Substitutions in a minibinder against XisI

The target was the XisI protein from Nostocales.

Target sequence: MDKLEQYRNIIKKILTEYYEMSNTQISKKYEFEVSERLAIDENRDQYIWFRFGWDDKKQIQHIIIYLTIKNGKVWVEEDATDLCIVDDLLSAGIPQNDIVLGFHHPSKRVFTEFATA

Starting minibinder sequence: NEKREVLSEMHEIIFFIDFSVKKAARILKEIEESSDKEKKESLAKQARKIIANIERLMKKLESAYELLKKLSQ

Co-folded model of the target and the binder:
Amino acid sequence: MDKLEQYRNIIKKILTEYYEMSNTQISKKYEFEVSERLAIDENRDQYIWFRFGWDDKKQIQHIIIYLTIKNGKVWVEEDATDLCIVDDLLSAGIPQNDIVLGFHHPSKRVFTEFATA
Amino acid sequence: NEKREVLSEMHEIIFFIDFSVKKAARILKEIEESSDKEKKESLAKQARKIIANIERLMKKLESAYELLKKLSQ
């Protein structure tokens, strides 16, 4: 299995586990018309876990985690989990140098331990 | 209205608290089941980070609750 296919499998596994964890009795009690959704497009390497719907009159449109694969590296484009996703990617065997914190402006990535691109 | 918007914010905060608690619980189970000292230490570091985030989220929830109380007067 090549490196990128391994990364795809890791991403799918982690996001699916997160999605399944959030489908609890407590979460259902707080979901009026709001639900967690998992969108995976392996052909374009787009991996999104998000909340969407109506909480009374307020529309909820909240990306929880948005991951992509670009130029052989995993890009964390959005992360509302306070780096839980990054810790899990590292623990699953994705090297630090193959992770880009895309939610940082490019000029700020040099101050991290992760890849800049 | 403002009360409904604060309630929606509280719902989102509660979602992330719930996720963080469940994640911490899974990490603690992995520590209990592991015999690898280095893996245990790495998992413990992850758990401490999650616990700190839960504390932050609880403070945000408390602030939102205080605002809700003001709006309910």
């Amino acid at each position: 299995m090549d490196k990128l296919e391994q990364y795809r499998n890791i991403i799918k596994k982690i996001l699916t586990e997160y999605y399944e964890m959030s489908n609890t009795q407590i979460s259902k009690k707080y979901e009026f018309e709001v639900s967690e959704r998992l969108a995976i497009d392996e052909n374009r390497d787009q991996y999104i876990w998000f909340r969407f719907g109506w909480d009374d009159k307020k529309q909820i449109q909240h990306i929880i985690i948005y991951l992509t694969i670009k130029n052989g590296k995993v890009w964390v484009e959005e992360d509302a989990t306070d780096l839980c996703i990054v810790d899990d990617l590292l623990s699953a065997g994705i090297p630090q140098n193959d992770i880009v914190l895309g939610f940082h402006h490019p000029s700020k990535r040099v101050f991290t331990e992760f890849a800049t691109a | 209205n403002e009360k409904r918007e604060v309630l929606s914010e509280m719902h989102e905060i509660i979602f992330f608290i719930d996720f963080s608690v469940k994640k911490a619980a899974r990490i603690l189970k992995e520590i209990e089941e592991s015999s690898d000292k280095e893996k245990k230490e790495s998992l413990a570091k992850q758990a401490r980070k999650i616990i700190a985030n839960i504390e932050r989220l609880m403070k945000k929830l408390e602030s939102a609750y205080e605002l809700l109380k003001k709006l309910s007067q």

All structures and outcomes here came from computed predictions, and no affinity was measured.

The first candidate carried A44I, in the binder's second helix, where Ala44 had no steady contact with the target. It ranked about level with the starting design, which remained the running best. Ile44 made no steady contact either, so its extra bulk apparently had nothing to bind.

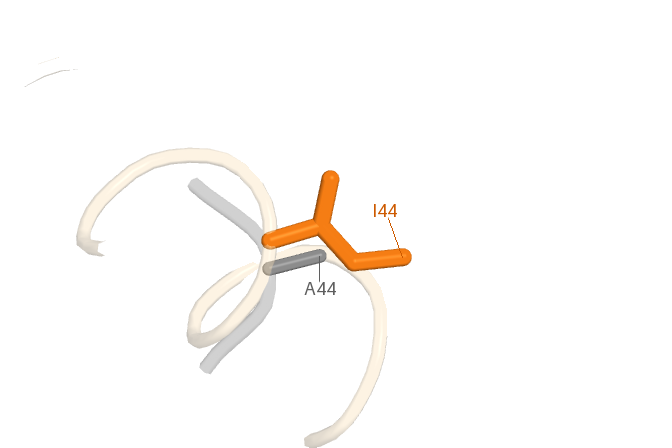
A44I, with no target residue close enough to draw; close-ups show the old side chain in gray, the new in orange and target residues in blue. Here and below, any dashes link polar atoms that lie close in one sampled model; the discussion ignores those that don't recur across predictions.

L7K replaced Leu7, a first-helix residue with no lasting target contact. The substitution was computed to be favorable and was carried forward. Lys7 also stayed clear of the target, while binder Arg4 gained packing against target Lys58 and binder Ser8 lost its hydrogen bond to target Asp55. These shifts did not readily explain the gain.

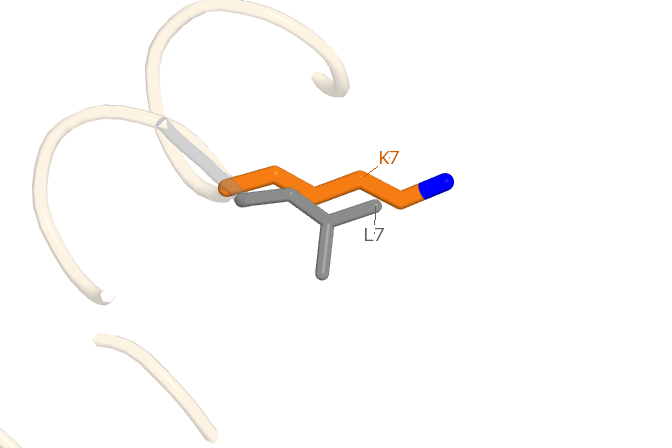
L7K, with no target residue near enough to show.

E5R+S8N changed two binder residues that lay against target Lys58, with Glu5 also forming a salt bridge to it. This candidate underperformed the running best in silico. Asn8 packed against target Asp55 and Lys58, but Arg5 made no steady contact. Putting a positive charge in place of a lysine's acidic partner may have hurt, although the two effects could not be separated.

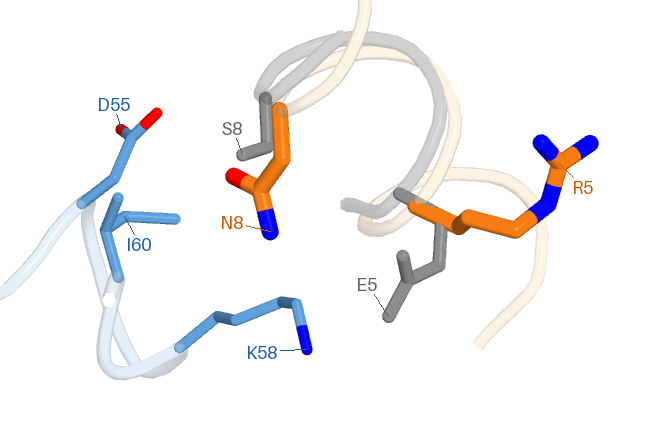
E5R+S8N near target Asp55, Lys58 and Ile60.

In the second helix, K49R altered a lysine that formed a salt bridge with target Asp87. It was predicted to strengthen binding and joined L7K in the running best. Arg49 kept the bridge and added a hydrogen bond to the backbone of target Asp82. Its broad guanidinium group probably let it serve both partners at once.

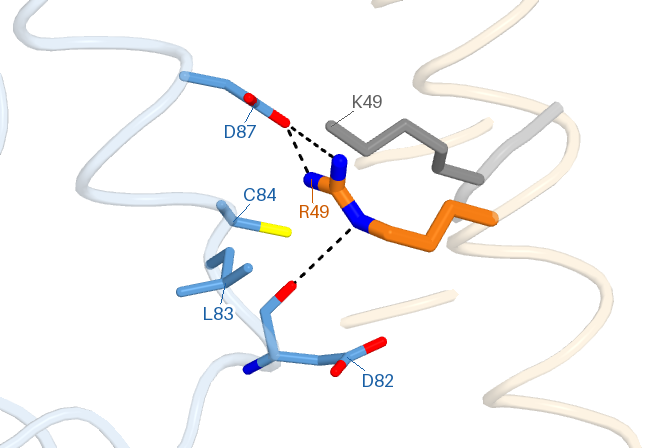
K49R with target Asp82, Leu83, Cys84 and Asp87.

H11D replaced a first-helix histidine that packed against target Phe32 and Asp55 and hydrogen-bonded to the latter. The candidate ranked lower. Asp11 formed a salt bridge with target Arg51 but gave up the histidine's contacts. A short, negative side chain was probably a poor substitute for a ring that could donate a hydrogen bond to an aspartate.

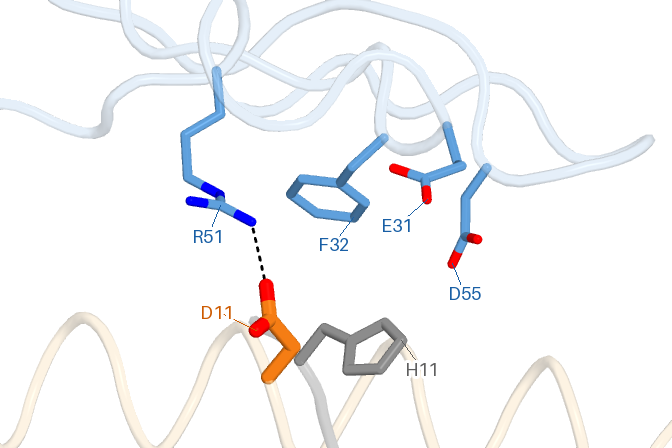
H11D among target Glu31, Phe32, Arg51 and Asp55.

F15H+F19L changed two aromatic residues in the first helix. Phe15 lay against target Ser22, Glu36, Trp49, Arg51 and Ile64, and Phe19 against target Tyr18, Met21, Trp49 and Thr81. The pair was computed to be unfavorable. His15 hydrogen-bonded to Glu36 and Arg51 but lost Trp49 and Ile64, while Leu19 traded Tyr18 and Thr81 for Ser22 and Leu83. The new polar bonds apparently did not repay the altered packing, though either substitution could have been responsible.

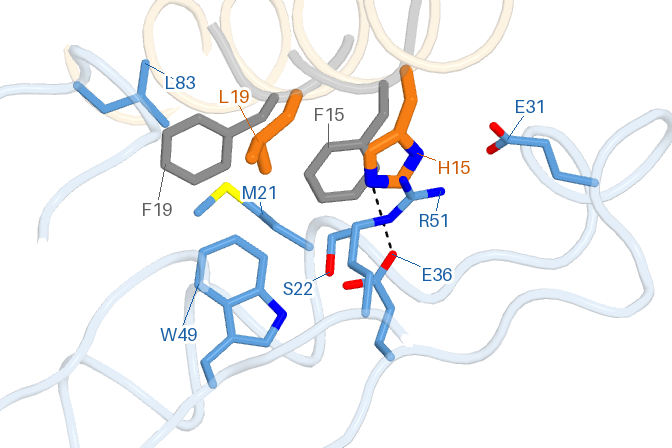
F15H+F19L with target Met21, Ser22, Glu36, Trp49, Arg51 and Leu83.

Binder Glu12 packed against target Arg51, formed a salt bridge with it and hydrogen-bonded to target His62. Replacing it through E12W was predicted to weaken binding. Trp12 rested on Arg51, His62 and Ile64 of the target, but both polar bonds were gone, suggesting that added surface could not replace matched charge here.

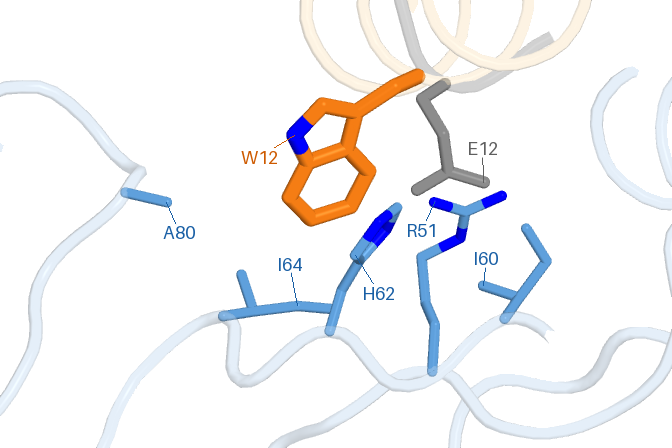
E12W beside target Arg51, Ile60, His62 and Ile64.

K23R exchanged one positive side chain for another in the first helix, where Lys23 touched target Cys84 and paired with target Asp88. It underperformed in silico. Arg23 kept both interactions, so its own contacts offered no explanation. Elsewhere, binder Arg26 lost its packing on target Met21, and binder Arg49 lost its bond to the backbone of target Asp82.

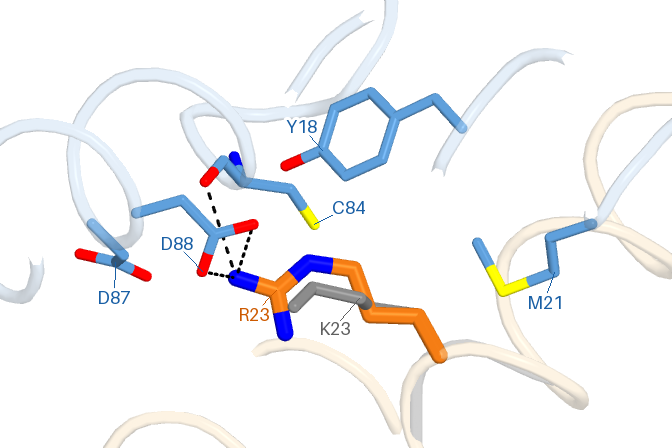
K23R near target Tyr18, Met21, Cys84, Asp87 and Asp88.

E12L returned to the binder glutamate that bonded with target Arg51 and His62. This candidate ranked below the running best. Leu12 touched both residues but could form neither a salt bridge nor a side-chain hydrogen bond. Together with the tryptophan result, this pointed to the carboxylate as the useful feature.

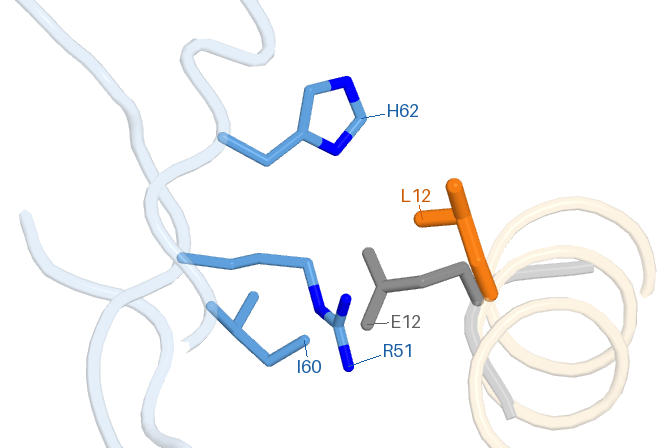
E12L with target Arg51, Ile60 and His62.

F15D placed an acid where the binder's phenyl ring had contacted target Trp49, Ile64, Arg51 and their neighbors. It was computed to be strongly unfavorable. Asp15 gained a salt bridge to Arg51, but lost the ring's packing and sat close to the like charge of target Glu36. Lost hydrophobic contact and repulsion probably compounded each other.

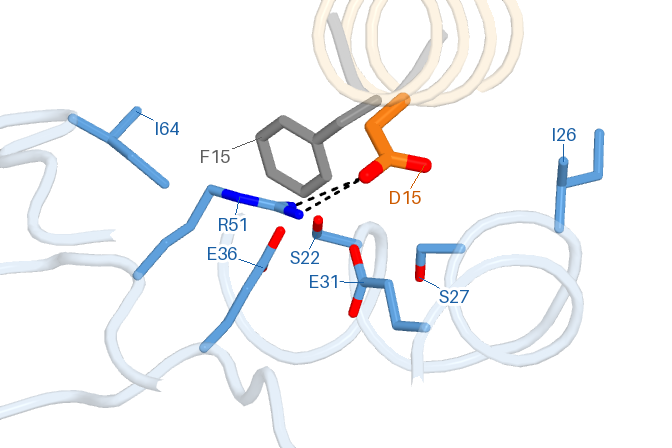
F15D among target Ser22, Glu31, Glu36, Arg51 and Ile64.

R4W+F16L made two changes in the first helix. Arg4 had formed a salt bridge with target Asp56 while lying against the similarly charged Lys57, and Phe16 had packed on target His62, Ile64 and Ala80. The candidate outperformed the running best in silico, and both substitutions were kept. Trp4 lay against target Lys57 and Lys58, whereas Leu16 only grazed His62 and Ala80. Binder Glu12 also gained contact with target Ile60, and binder Phe19 with target Cys84. An uncharged ring may have suited the lysines' hydrocarbon stems, but neither substitution was tested alone.

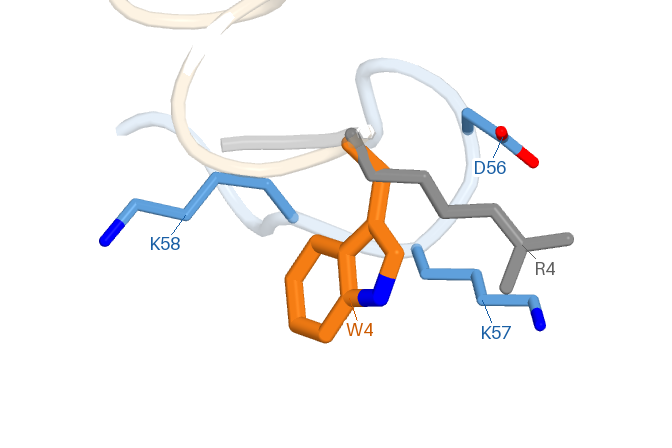
R4W beside target Asp56, Lys57 and Lys58.

W4R+N53F removed the tryptophan from target Lys57 and Lys58 and replaced a second-helix asparagine that touched target Asp82. Predicted binding was essentially unchanged, and the running best stood. Arg4 recovered its bridge to target Asp56, along with its closeness to Lys57, and Phe53 packed on target Thr81 and Asp82. The substitutions may have offset each other, or both may have mattered little.

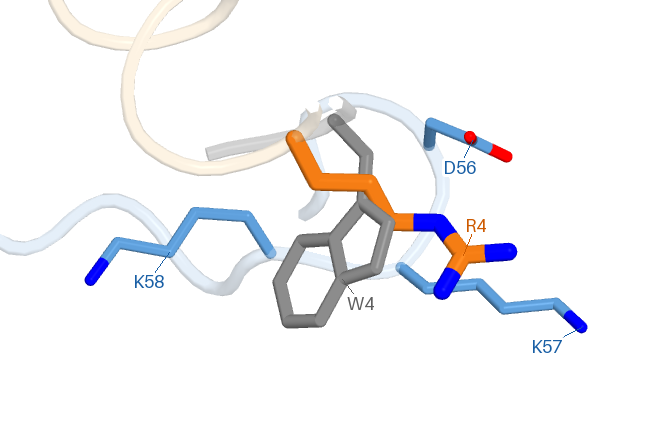
W4R near target Asp56, Lys57 and Lys58.

F19I+R49Y altered both helices. Phe19 had contacted target Tyr18, Met21, Trp49, Thr81 and Cys84, while Arg49 bonded to target Asp87 and the backbone of Asp82 and Leu83. The combination was predicted to weaken binding. Ile19 kept Met21 and Trp49 but exchanged the rest for Ser22 and Leu83, and Tyr49 merely packed on Asp82 and Cys84. The missing ring at position 19, the missing charge at 49, or both could have accounted for this.

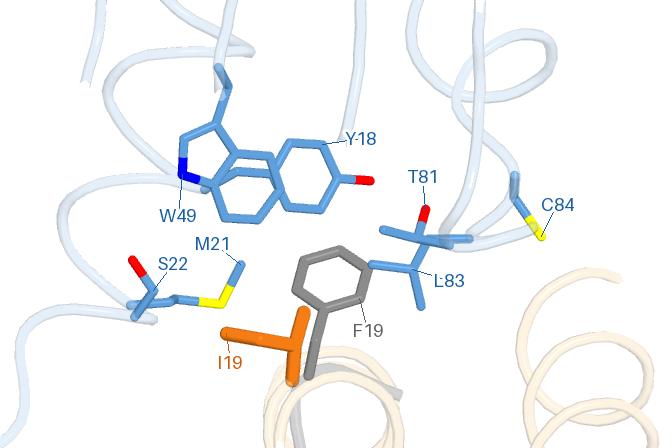
F19I with target Tyr18, Met21, Ser22, Trp49, Thr81, Leu83 and Cys84.

S8R lengthened a binder residue that, in the running best, hydrogen-bonded to the side chain and backbone of target Asp55 and touched target Lys58. The candidate ranked lower. Arg8 only brushed target Gln59, and binder Glu12 lost its salt bridge to target Arg51. The long side chain probably did not fit where serine had, disturbing the neighboring contacts.

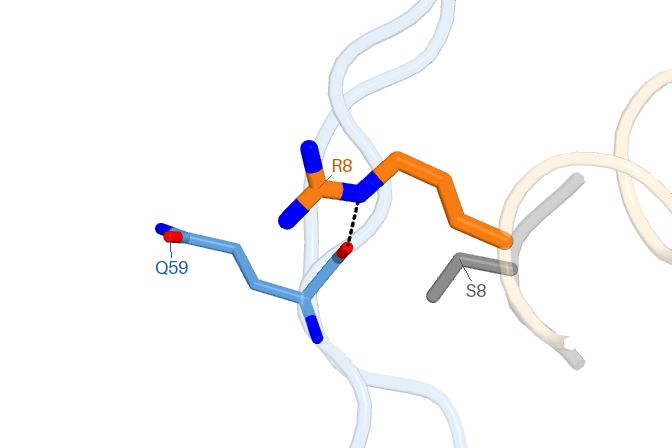
S8R near target Gln59, with the old binder laid onto the new pose.

R49E+I50L reversed the charge of the binder arginine bonded to target Asp87 and the nearby backbone, and reshaped the isoleucine resting on target Cys84. Computation rated the pair unfavorable. Glu49 faced the like charge of Asp87 without the former bonds, and Leu50 had no steady contact. Repulsion was a plausible cause, though the lost packing may have contributed.

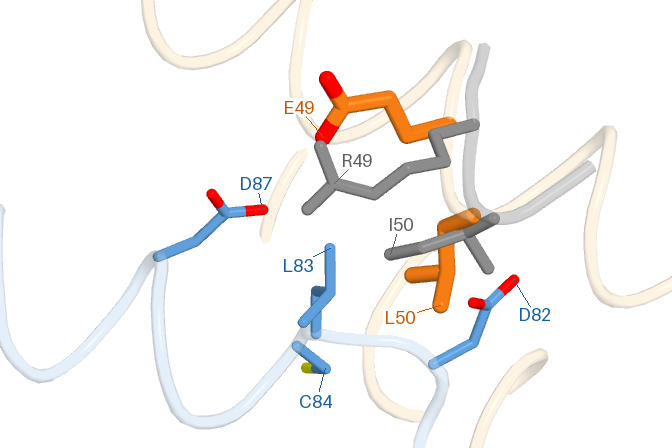
R49E+I50L with target Asp82, Leu83, Cys84 and Asp87.

N53R put a positive charge where binder Asn53 touched target Asp82. It underperformed the running best in silico. Arg53 packed on target Thr81 and Asp82 and formed a salt bridge with Asp82, as did binder Arg56, while binder Lys23 lost contact with target Cys84. The contacts did not clearly explain the decline, a reminder that extra salt bridges need not help.

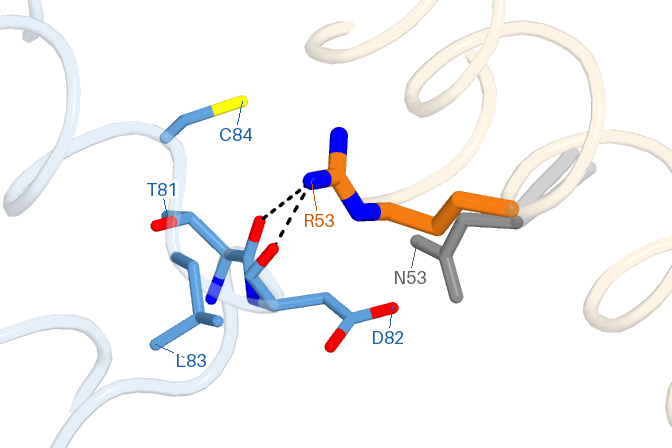
N53R beside target Thr81, Asp82, Leu83 and Cys84.

K22H replaced a first-helix lysine that packed on target Met21 and hydrogen-bonded to its backbone. The substitution was computed to be about neutral and was not kept. His22 retained the packing without the hydrogen bond, suggesting that this bond contributed little.

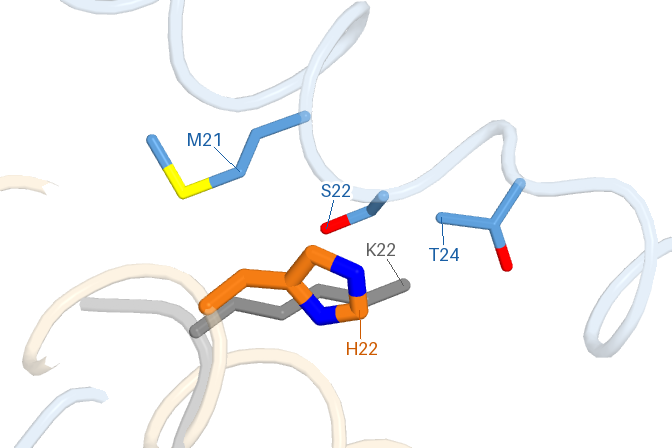
K22H near target Met21, Ser22 and Thr24.

F15L kept position 15 hydrophobic but removed the ring that contacted target Ser22, Glu36, Trp49, Arg51 and Ile64. The candidate ranked lower. Leu15 touched only target Phe32 and Arg51, and binder Glu12 lost packing on target Arg51 and Ile60. As with histidine and aspartate, contact with Trp49 and Ile64 disappeared, so phenylalanine's size and shape probably mattered along with its hydrophobicity.

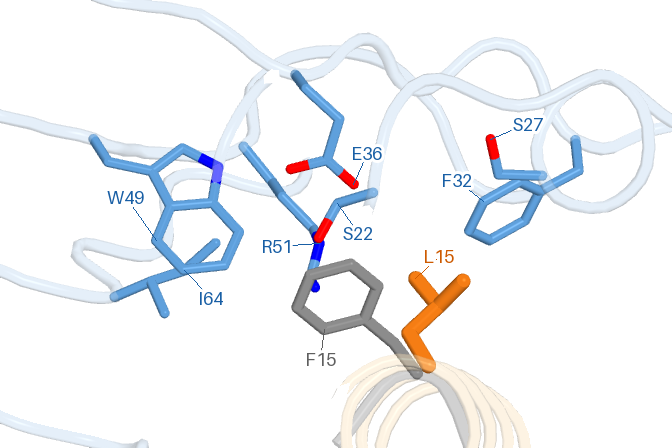
F15L among target Ser22, Phe32, Glu36, Trp49, Arg51 and Ile64.

The best design overall carried R4W+L7K+F16L+K49R. It ranked far higher than the starting design, and its interface was predicted with confidence.

Final minibinder sequence: NEKWEVKSEMHEIIFLIDFSVKKAARILKEIEESSDKEKKESLAKQARRIIANIERLMKKLESAYELLKKLSQ

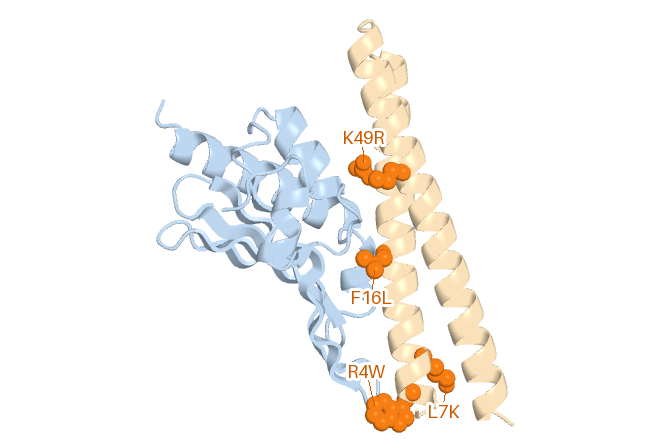
The final complex, with the target in pale blue, the binder in pale orange and side chains that differ from the start as orange spheres.

Against XisI, the predictions favored phenylalanine at binder positions 15 and 19, on either side of target Trp49, with the firmer evidence at 15. Around them, they favored specific polar partners: a small Ser8 and His11 for target Asp55, Glu12 for target Arg51 and His62, and Lys23 for target Asp88. On the second helix, they favored Arg49 to reach both target Asp87 and the nearby backbone, with Ile50 retained against target Cys84. Trp4 and Leu16 were supported only as a pair, and Lys7 helped without an evident contact. Positions 22 and 44 tolerated the substitutions tried.

The predictions disfavored acids at binder positions 11 and 15 and probably 49, hydrophobic replacements for Glu12, and arginine at 8, 23 or 53. A new salt bridge did not make up for lost packing at 11 or 15, nor did packing make up for lost polar bonds at 12.